Mutating a nanobody against a phytocyanin domain

The target is a phytocyanin (cupredoxin) domain from Asteroideae.

Target sequence: MTPFNFNMLMFMAMLVAPMALATQHVVGDNDGWSNPRYPEFYAEWASLHTFNVGDTLFFNFTKEAHDVAEVPQEAYDQCHTEGAKVIIKSAGAVKLTSCGAHHYISTRKGDCETHQKVALYVQPSSV

Starting nanobody, numbered sequentially along the chain: QVQLVESGGGSVQAGGSLRLSCAASGYTFSTPVMAWFRQAPGKGDERVAVIFRRRGRTNYADSVKGRFTISQDNAKNTVYLQMNSLKPEDTALYYCASLRFIIGKLEPDNWGQGTQVTVSS

Structure prediction before any mutation:
Amino acid sequence: MTPFNFNMLMFMAMLVAPMALATQHVVGDNDGWSNPRYPEFYAEWASLHTFNVGDTLFFNFTKEAHDVAEVPQEAYDQCHTEGAKVIIKSAGAVKLTSCGAHHYISTRKGDCETHQKVALYVQPSSV
Amino acid sequence: QVQLVESGGGSVQAGGSLRLSCAASGYTFSTPVMAWFRQAPGKGDERVAVIFRRRGRTNYADSVKGRFTISQDNAKNTVYLQMNSLKPEDTALYYCASLRFIIGKLEPDNWGQGTQVTVSS
């Protein structure tokens, strides 16, 4: 057994990358949070981003037209809005506080069914 | 059932150009994202170019930016890779793939068999 681990541990600790600044992601970019022009619009948007713990999502929409709820995958897939926990009812930021899969929908009538929903994977903070 | 067939590979001297084609059959509109990958000996797969077919948005690996161009002809259900200013390190098996969205990521769904590109110095 080679005594490789002690030097590697000290070296790796000294190579801690600079802490990344938190990023604000504008959901849907200029189109904001609305009924999308095609079904994969928000999935496409999400695929162009890297999400880290500590980042924020900004949902831009007209008050009373839409909302944002975070839901489990089954409710996301089926657009089950009954009992969904609405987290914002007007344009605003949502902080990403845990790693893993996150699923967001609009609970307003017809919104989720027209694919006003987004799923994303949050990577753990590198530091 | 989606089938992807690449063509246009071959041997070329450094500085030369090649145009690869990827003909898709089976469906056209349910495959919104297409990509070119390459596999060189001793290296893993590298995604070199992506096209989002709805709006024509493209992305490239840093290693090929400015030299490679992905494009499409939806009437022919075909995606192209124009490769200019080829270098010996571009030698690889090139293959196209359809991509699907998985939790805000792009994952390969279908693959072609590939076409060999060899760039001699």
């Amino acid at each position: 057994m080679t005594p490789f681990n002690f030097n590697m541990l000290m070296f790796m600790a000294m190579l801690v990358a600079p802490m990344a600044l938190a990023t604000q992601h504008v959901v849907g970019d200029n189109d904001g949070w609305s009924n999308p022009r095609y079904p994969e619009f928000y999935a496409e948007w999400a695929s162009l981003h890297t999400f880290n713990v500590g980042d924020t999502l900004f949902f831009n929409f007209t008050k009373e037209a839409h909302d944002v709820a975070e839901v489990p995958q089954e409710a996301y897939d089926q657009c089950h809005t009954e009992g969904a926990k609405v987290i914002i009812k007007s344009a605003g930021a949502v902080k990403l506080t845990s790693c893993g899969a996150h699923h967001y929908i609009s609970t307003r009538k017809g919104d989720c069914e027209t694919h006003q929903k987004v799923a994303l994977y949050v990577q753990p903070s590198s530091v | 059932q989606v089938q992807l067939v690449e063509s246009g590979g071959g041997s070329v001297q450094a500085g030369g150009s090649l145009r690869l084609s990827c003909a898709a059959s089976g469906y056209t509109f349910s495959t919104p994202v297409m990509a070119w990958f390459r596999q060189a000996p001793g290296k893993g797969d590298e995604r070199v170019a992506v096209i989002f077919r709805r709006r024509g948005r493209t992305n490239y690996a840093d290693s090929v930016k400015g030299r490679f161009t992905i494009s499409q002809d939806n009437a022919k259900n075909t995606v192209y890779l124009q490769m200019n200013s080829l270098k010996p390190e571009d030698t690889a098996l090139y293959y196209c793939a359809s991509l699907r969205f998985i939790i805000g990521k792009l994952e390969p769904d279908n693959w072609g068999q590939g076409t060999q590109v060899t760039v001699s110095s």

All structures and effects on binding here are computed predictions, not measurements.

Q: Only variants predicted to bind better replace the template, the best design so far. Does the starting nanobody with R54V, R55Y and R57Y qualify?

A: It doesn't; predicted binding falls sharply. In the template's CDR2 loop, Arg54 forms a salt bridge with target Glu40, Arg54 and Arg55 lie against target Tyr38, and Arg57 meets target Leu48. With all three arginines replaced, the nanobody cannot be reliably placed on the target, and no single mutation can be blamed.

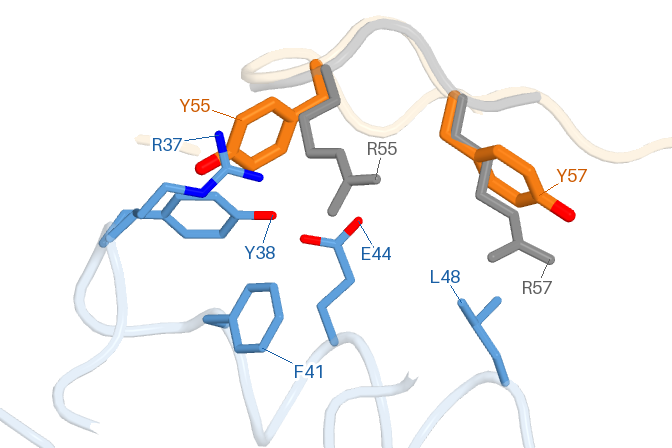
R55Y and R57Y overlaid on the template's pose near target Tyr38, Glu44 and Leu48, with old side chains gray, new ones orange and target residues blue. These views use one predicted model apiece and draw its polar contacts as dashes; the discussion ignores those that don't recur across predictions.

Q: Could R55S, I103V and K105Q cost the binder some of its grip?

A: No, the predicted grip tightens, and this variant becomes the template. Binder Arg55 sits near target Arg37, another positive charge. Ser55 removes that likely repulsion, still touches target Tyr38 and hydrogen-bonds to target Glu44.

In the binder's CDR3 loop, Val103 keeps isoleucine's contacts with target Ala101, Leu120 and Tyr121, and Gln105 replaces lysine against that tyrosine. Binder Asn59 now reaches target Leu48, while binder Pro32 and Arg54 stop packing against target Glu40, though the salt bridge remains. Serine offers a plausible explanation, but its share is not isolated.

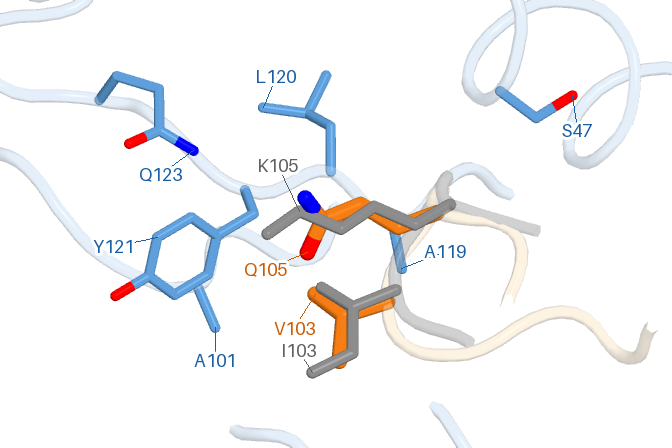
I103V and K105Q beside target Ala101, Leu120 and Tyr121.

Q: After F101V and L106I, does the binder attach better?

A: No, it is predicted to attach less well. Binder Phe101 spreads its ring over Glu40, Ala43, Glu44 and Ser47 of the target helix, whereas valine finds no lasting contact. Binder Ile106 still meets target Ser47, but the nanobody shifts and its Gly104 loses a backbone hydrogen bond to that serine. The missing ring is a likely cause.

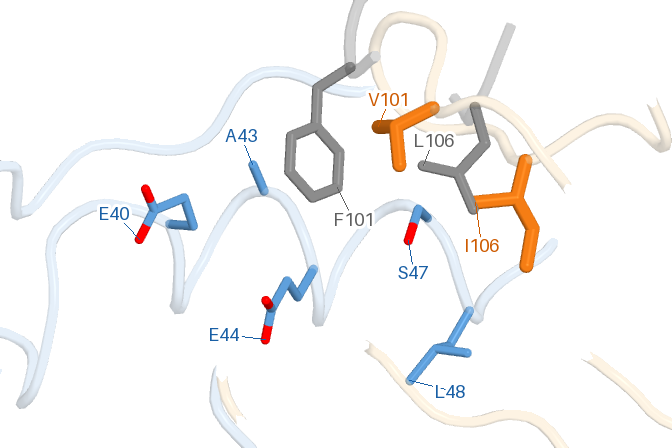
F101V and L106I beside target Glu40, Ala43, Glu44 and Ser47.

Q: Where does the variant with N59W, F101P and L106F stand relative to the template?

A: Behind it in predicted binding. Binder Trp59 only grazes target Leu48, and binder Pro101 just brushes target Ala43. Binder Phe106 extends from target Ser47 to Ala43 and Glu44, covering part of the vacated helix, but apparently not enough to compensate. The backbone bond from binder Gly104 to target Ser47 again disappears.

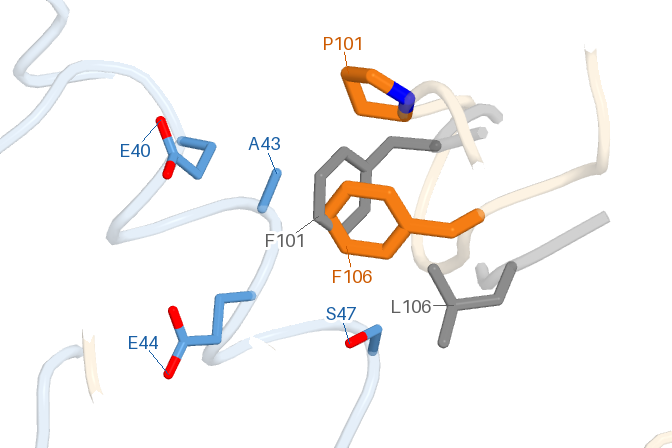
F101P and L106F beside target Ala43, Glu44 and Ser47.

Q: Do S55L, R57N and Q105L bring a gain in affinity?

A: No, predicted affinity drops steeply, and no dependable complex emerges. Leucine at binder position 55 cannot supply serine's hydrogen bond to target Glu44, and the shorter Asn57 may miss target Leu48. Whether binder Leu105 suits target Tyr121 as glutamine does remains unknown.

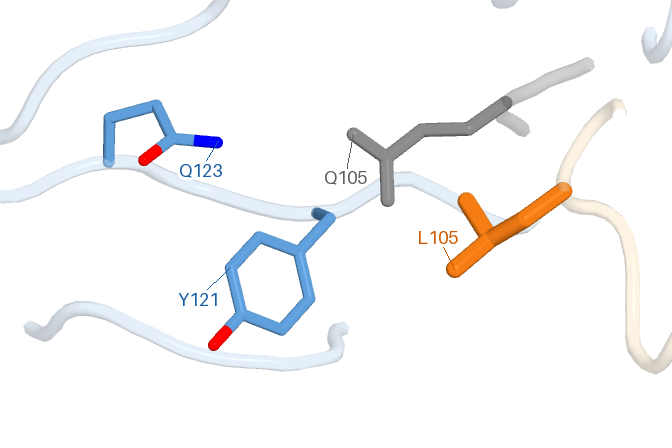
Q105L overlaid on the template's pose near target Tyr121 and Gln123.

Q: Is the variant with F52L, R54Y and S55R an improvement over the template?

A: No, it is predicted to be a large step backward, with no clear binding position. It removes the ring lying on target Glu44 and Leu48, gives up the charge paired with target Glu40, and restores arginine near target Arg37. These effects cannot be separated here.

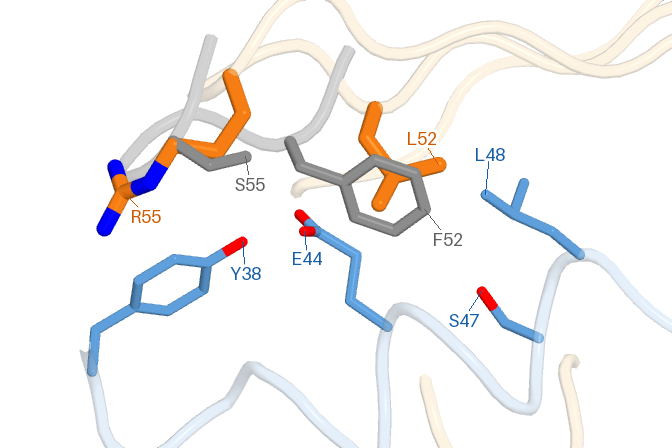
F52L and S55R with target Tyr38, Glu44 and Leu48.

Q: If only stronger binders are worth keeping, does V103F qualify?

A: It doesn't; predicted binding goes down. Binder Val103 nestles against target Ala101, Leu120 and Tyr121, but phenylalanine holds none of these contacts, and binder Phe101 loses touch with target Glu40. Since isoleucine also fits here, this nonpolar patch seems to prefer a compact branched side chain to a ring.

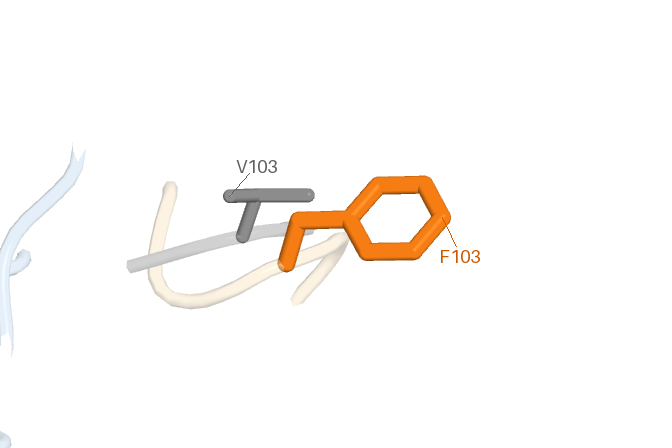
V103F, with the template overlaid on the variant's pose and no target residue close enough to draw.

Q: Could S55R, R57W and V103I loosen the binder's grip?

A: Yes, the predicted grip loosens greatly. Binder Arg55 makes a salt bridge with target Glu44 and a hydrogen bond to target Tyr38, but again approaches target Arg37. Binder Trp57 and Ile103 retain their predecessors' partners, while binder Asn59, Gln105 and Leu106 lose theirs. Repulsion and lost packing may outweigh the new bonds.

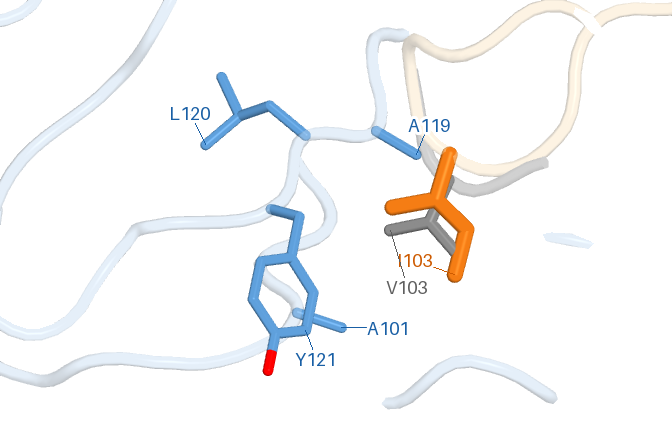
V103I beside target Ala101, Ala119, Leu120 and Tyr121.

Q: Does the binder attach better after F52I?

A: No, it is expected to attach far less well, and its placement becomes uncertain. Binder Phe52 rests on target Glu44 and Leu48. Isoleucine is also hydrophobic, so this lone mutation suggests that the ring's flat shape or reach matters.

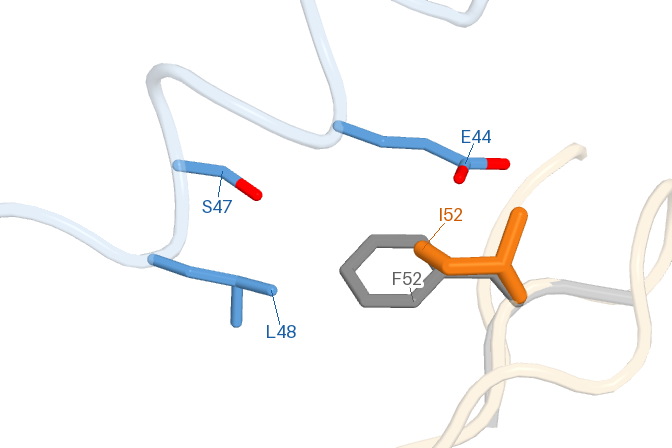
F52I overlaid on the template's pose near target Glu44, Ser47 and Leu48.

Q: Where do T31I and R53I leave the binder relative to the template?

A: Ahead in predicted binding, so both join the template. Neither binder position 31 in CDR1 nor 53 in CDR2 touches the target consistently, before or after. The contacts do not explain this gain.

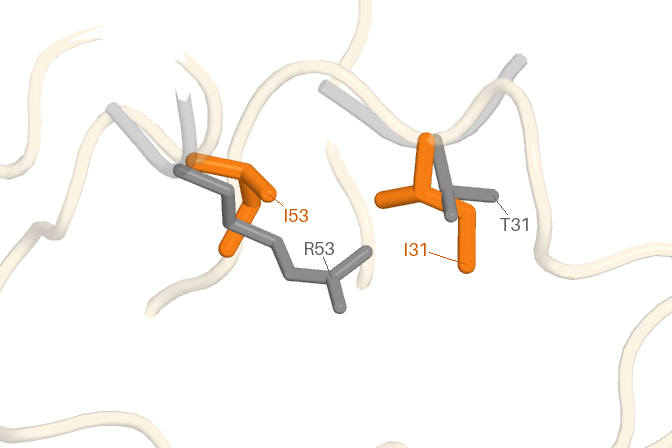
T31I and R53I, with no target residue close enough to draw.

Q: Is N59W a gain-of-affinity mutation?

A: No, predicted affinity is about unchanged, and the template keeps Asn59. Asparagine touches target Leu48 while tryptophan has no persistent partner, suggesting that this contact contributes little.

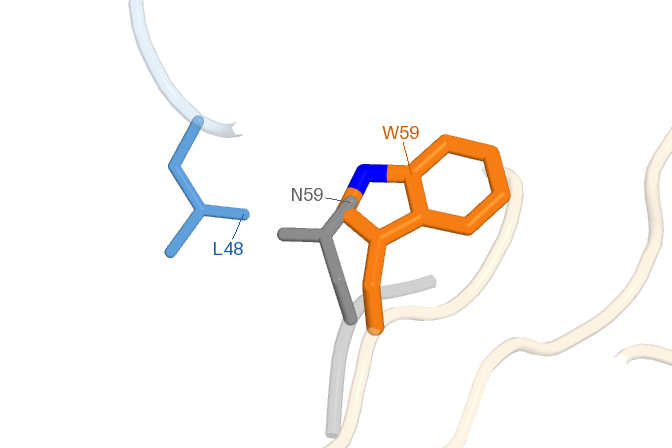
N59W with target Leu48.

Q: Are S55D and Q105K together an improvement?

A: No, they are a major predicted setback, leaving no trustworthy arrangement of the two proteins. Binder Ser55 hydrogen-bonds to target Glu44, which would probably repel aspartate. Binder Lys105 contacts target Tyr121 in the starting design, as glutamine does now, so Asp55 is the likelier cause.

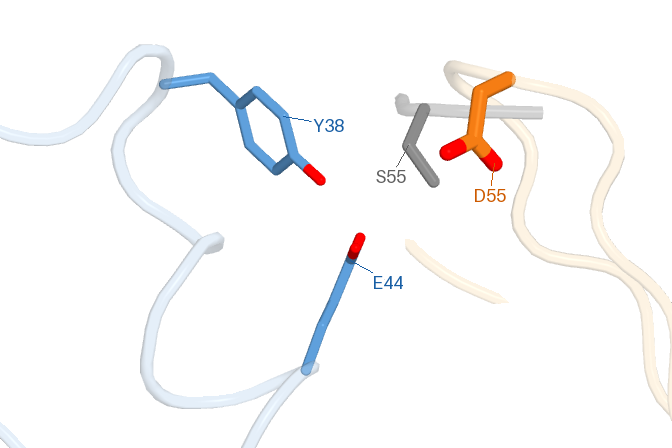
S55D with target Tyr38 and Glu44.

Q: With room only for variants that improve binding, do R54K and S55L qualify?

A: They don't; predicted binding plunges, and the complex is poorly defined. Lysine preserves the charge that binder Arg54 offers target Glu40, though with different geometry. Leucine again puts bulk in place of the hydroxyl that bonds to target Glu44, which may be the more damaging change.

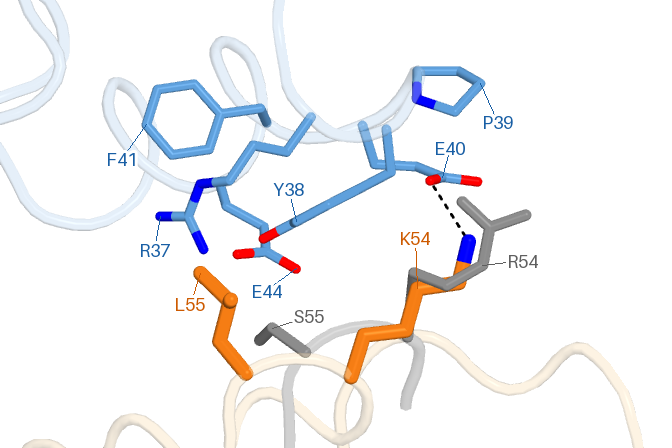
R54K and S55L with target Tyr38, Glu40 and Glu44.

Q: Could L106G cost the binder some of its hold?

A: Yes, the predicted hold weakens drastically, with no convincing fit to the target. Glycine removes the side chain that binder Leu106 lays against target Ser47. It also frees the backbone, so CDR3 may lose its shape.

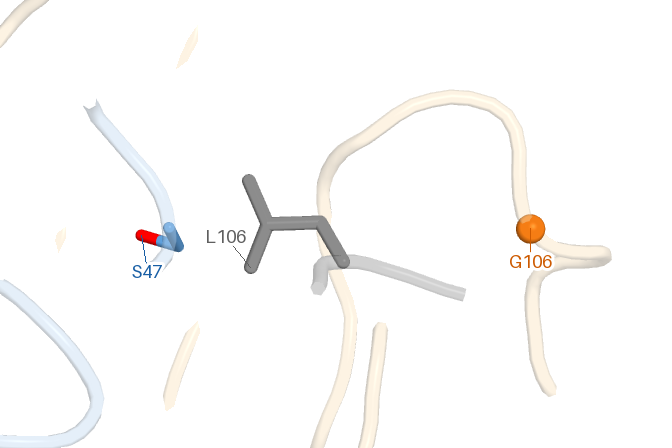
L106G overlaid on the template's pose near target Ser47.

Q: With R54V alone, does the binder attach better than before?

A: Yes, it is predicted to attach better, and Val54 enters the template. Valine stays against target Tyr38 but gives up the salt bridge to target Glu40, while binder Arg57 gains one with target Glu44. Nonpolar contact with the tyrosine appears sufficient at position 54. R54V is also in the first variant, whose poor result now points toward R55Y, R57Y or the different template.

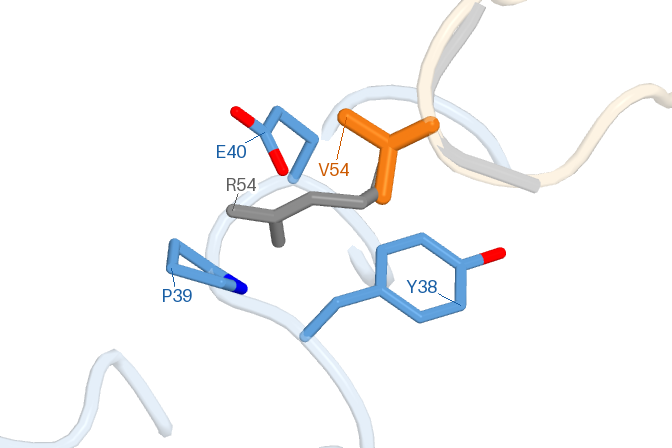
R54V beside target Tyr38, Pro39 and Glu40.

Q: Where does the variant with F52R and S55Y stand?

A: Far behind the template in predicted binding, with no reliable docking position. Binder Arg52 could in principle pair with target Glu44, but it lacks the ring that covers that residue and target Leu48. Binder Tyr55 may also crowd the space serine occupies by target Tyr38 and Glu44.

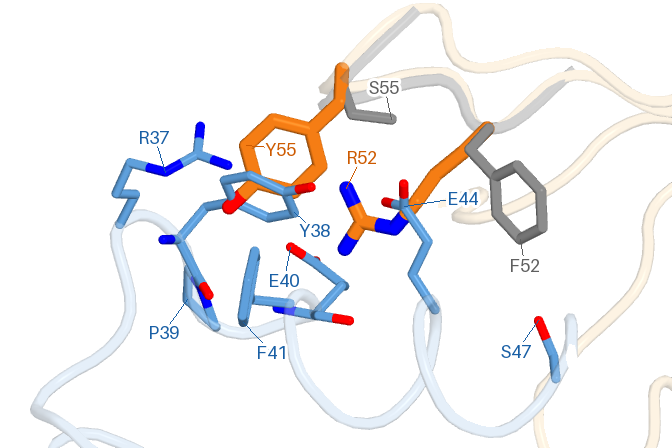
F52R and S55Y overlaid on the template's pose near target Tyr38, Glu44 and Ser47.

Q: Do G104F and Q105V raise affinity?

A: No, they greatly reduce predicted affinity. Binder Gly104 makes backbone-to-backbone hydrogen bonds with target Ser47 and Ala119. Phenylalanine trades these for packing against target Ala101, Ala119, Leu120 and Tyr121, while binder Val105 loses glutamine's contact with that tyrosine. The nanobody shifts, and its Val54 leaves target Tyr38. The added side chain probably prevents the close backbone approach that glycine allows, though the two mutations are not tested apart.

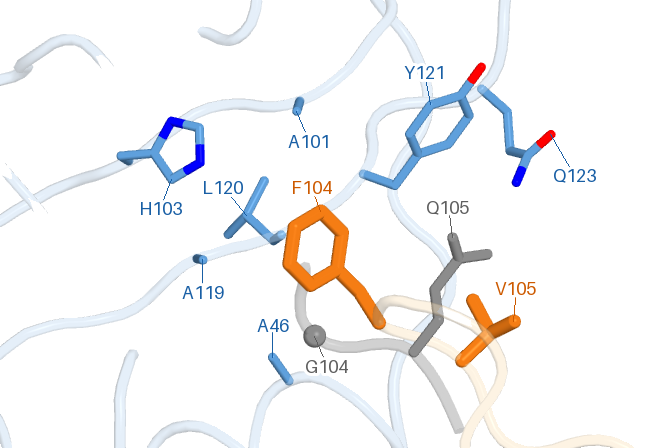
G104F and Q105V beside target Ala101, Ala119, Leu120 and Tyr121.

The best design overall carries T31I, R53I, R54V, R55S, I103V and K105Q. It is predicted to bind far better than the starting nanobody, through a confidently modelled interface.

Final sequence: QVQLVESGGGSVQAGGSLRLSCAASGYTFSIPVMAWFRQAPGKGDERVAVIFIVSGRTNYADSVKGRFTISQDNAKNTVYLQMNSLKPEDTALYYCASLRFIVGQLEPDNWGQGTQVTVSS

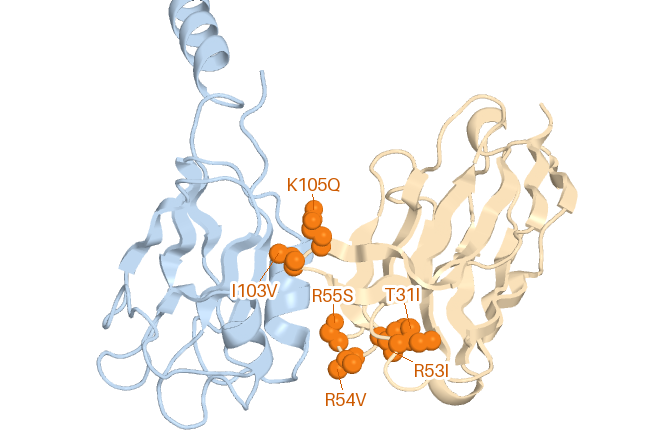
The final complex, with the target pale blue, the binder pale orange and side chains that differ from the start as orange spheres.

Along the target helix from Glu40 to Leu48, the predictions favor phenylalanine at binder positions 52 and 101 and leucine at 106. Single mutations support the importance of 52 and 106, while the case for 101 rests on combined ones. Against the target strands, they favor a compact Val103, whose backbone hydrogen-bonds to target Tyr121 in the final design, followed by Gly104 with its own backbone bonds and Gln105 beside the same tyrosine.

Around target Tyr38 and Glu44, the favored binder has a small nonpolar Val54, a small hydrogen-bonding Ser55 and a positive Arg57, although 55 and 57 are never varied alone. Binder position 59 appears tolerant, and Ile31 with Ile53 helps for reasons the contacts do not reveal. The predictions argue against removing either ring, stripping the side chain from 106, putting large rings at 103 or 104, or placing bulk or charge at 55.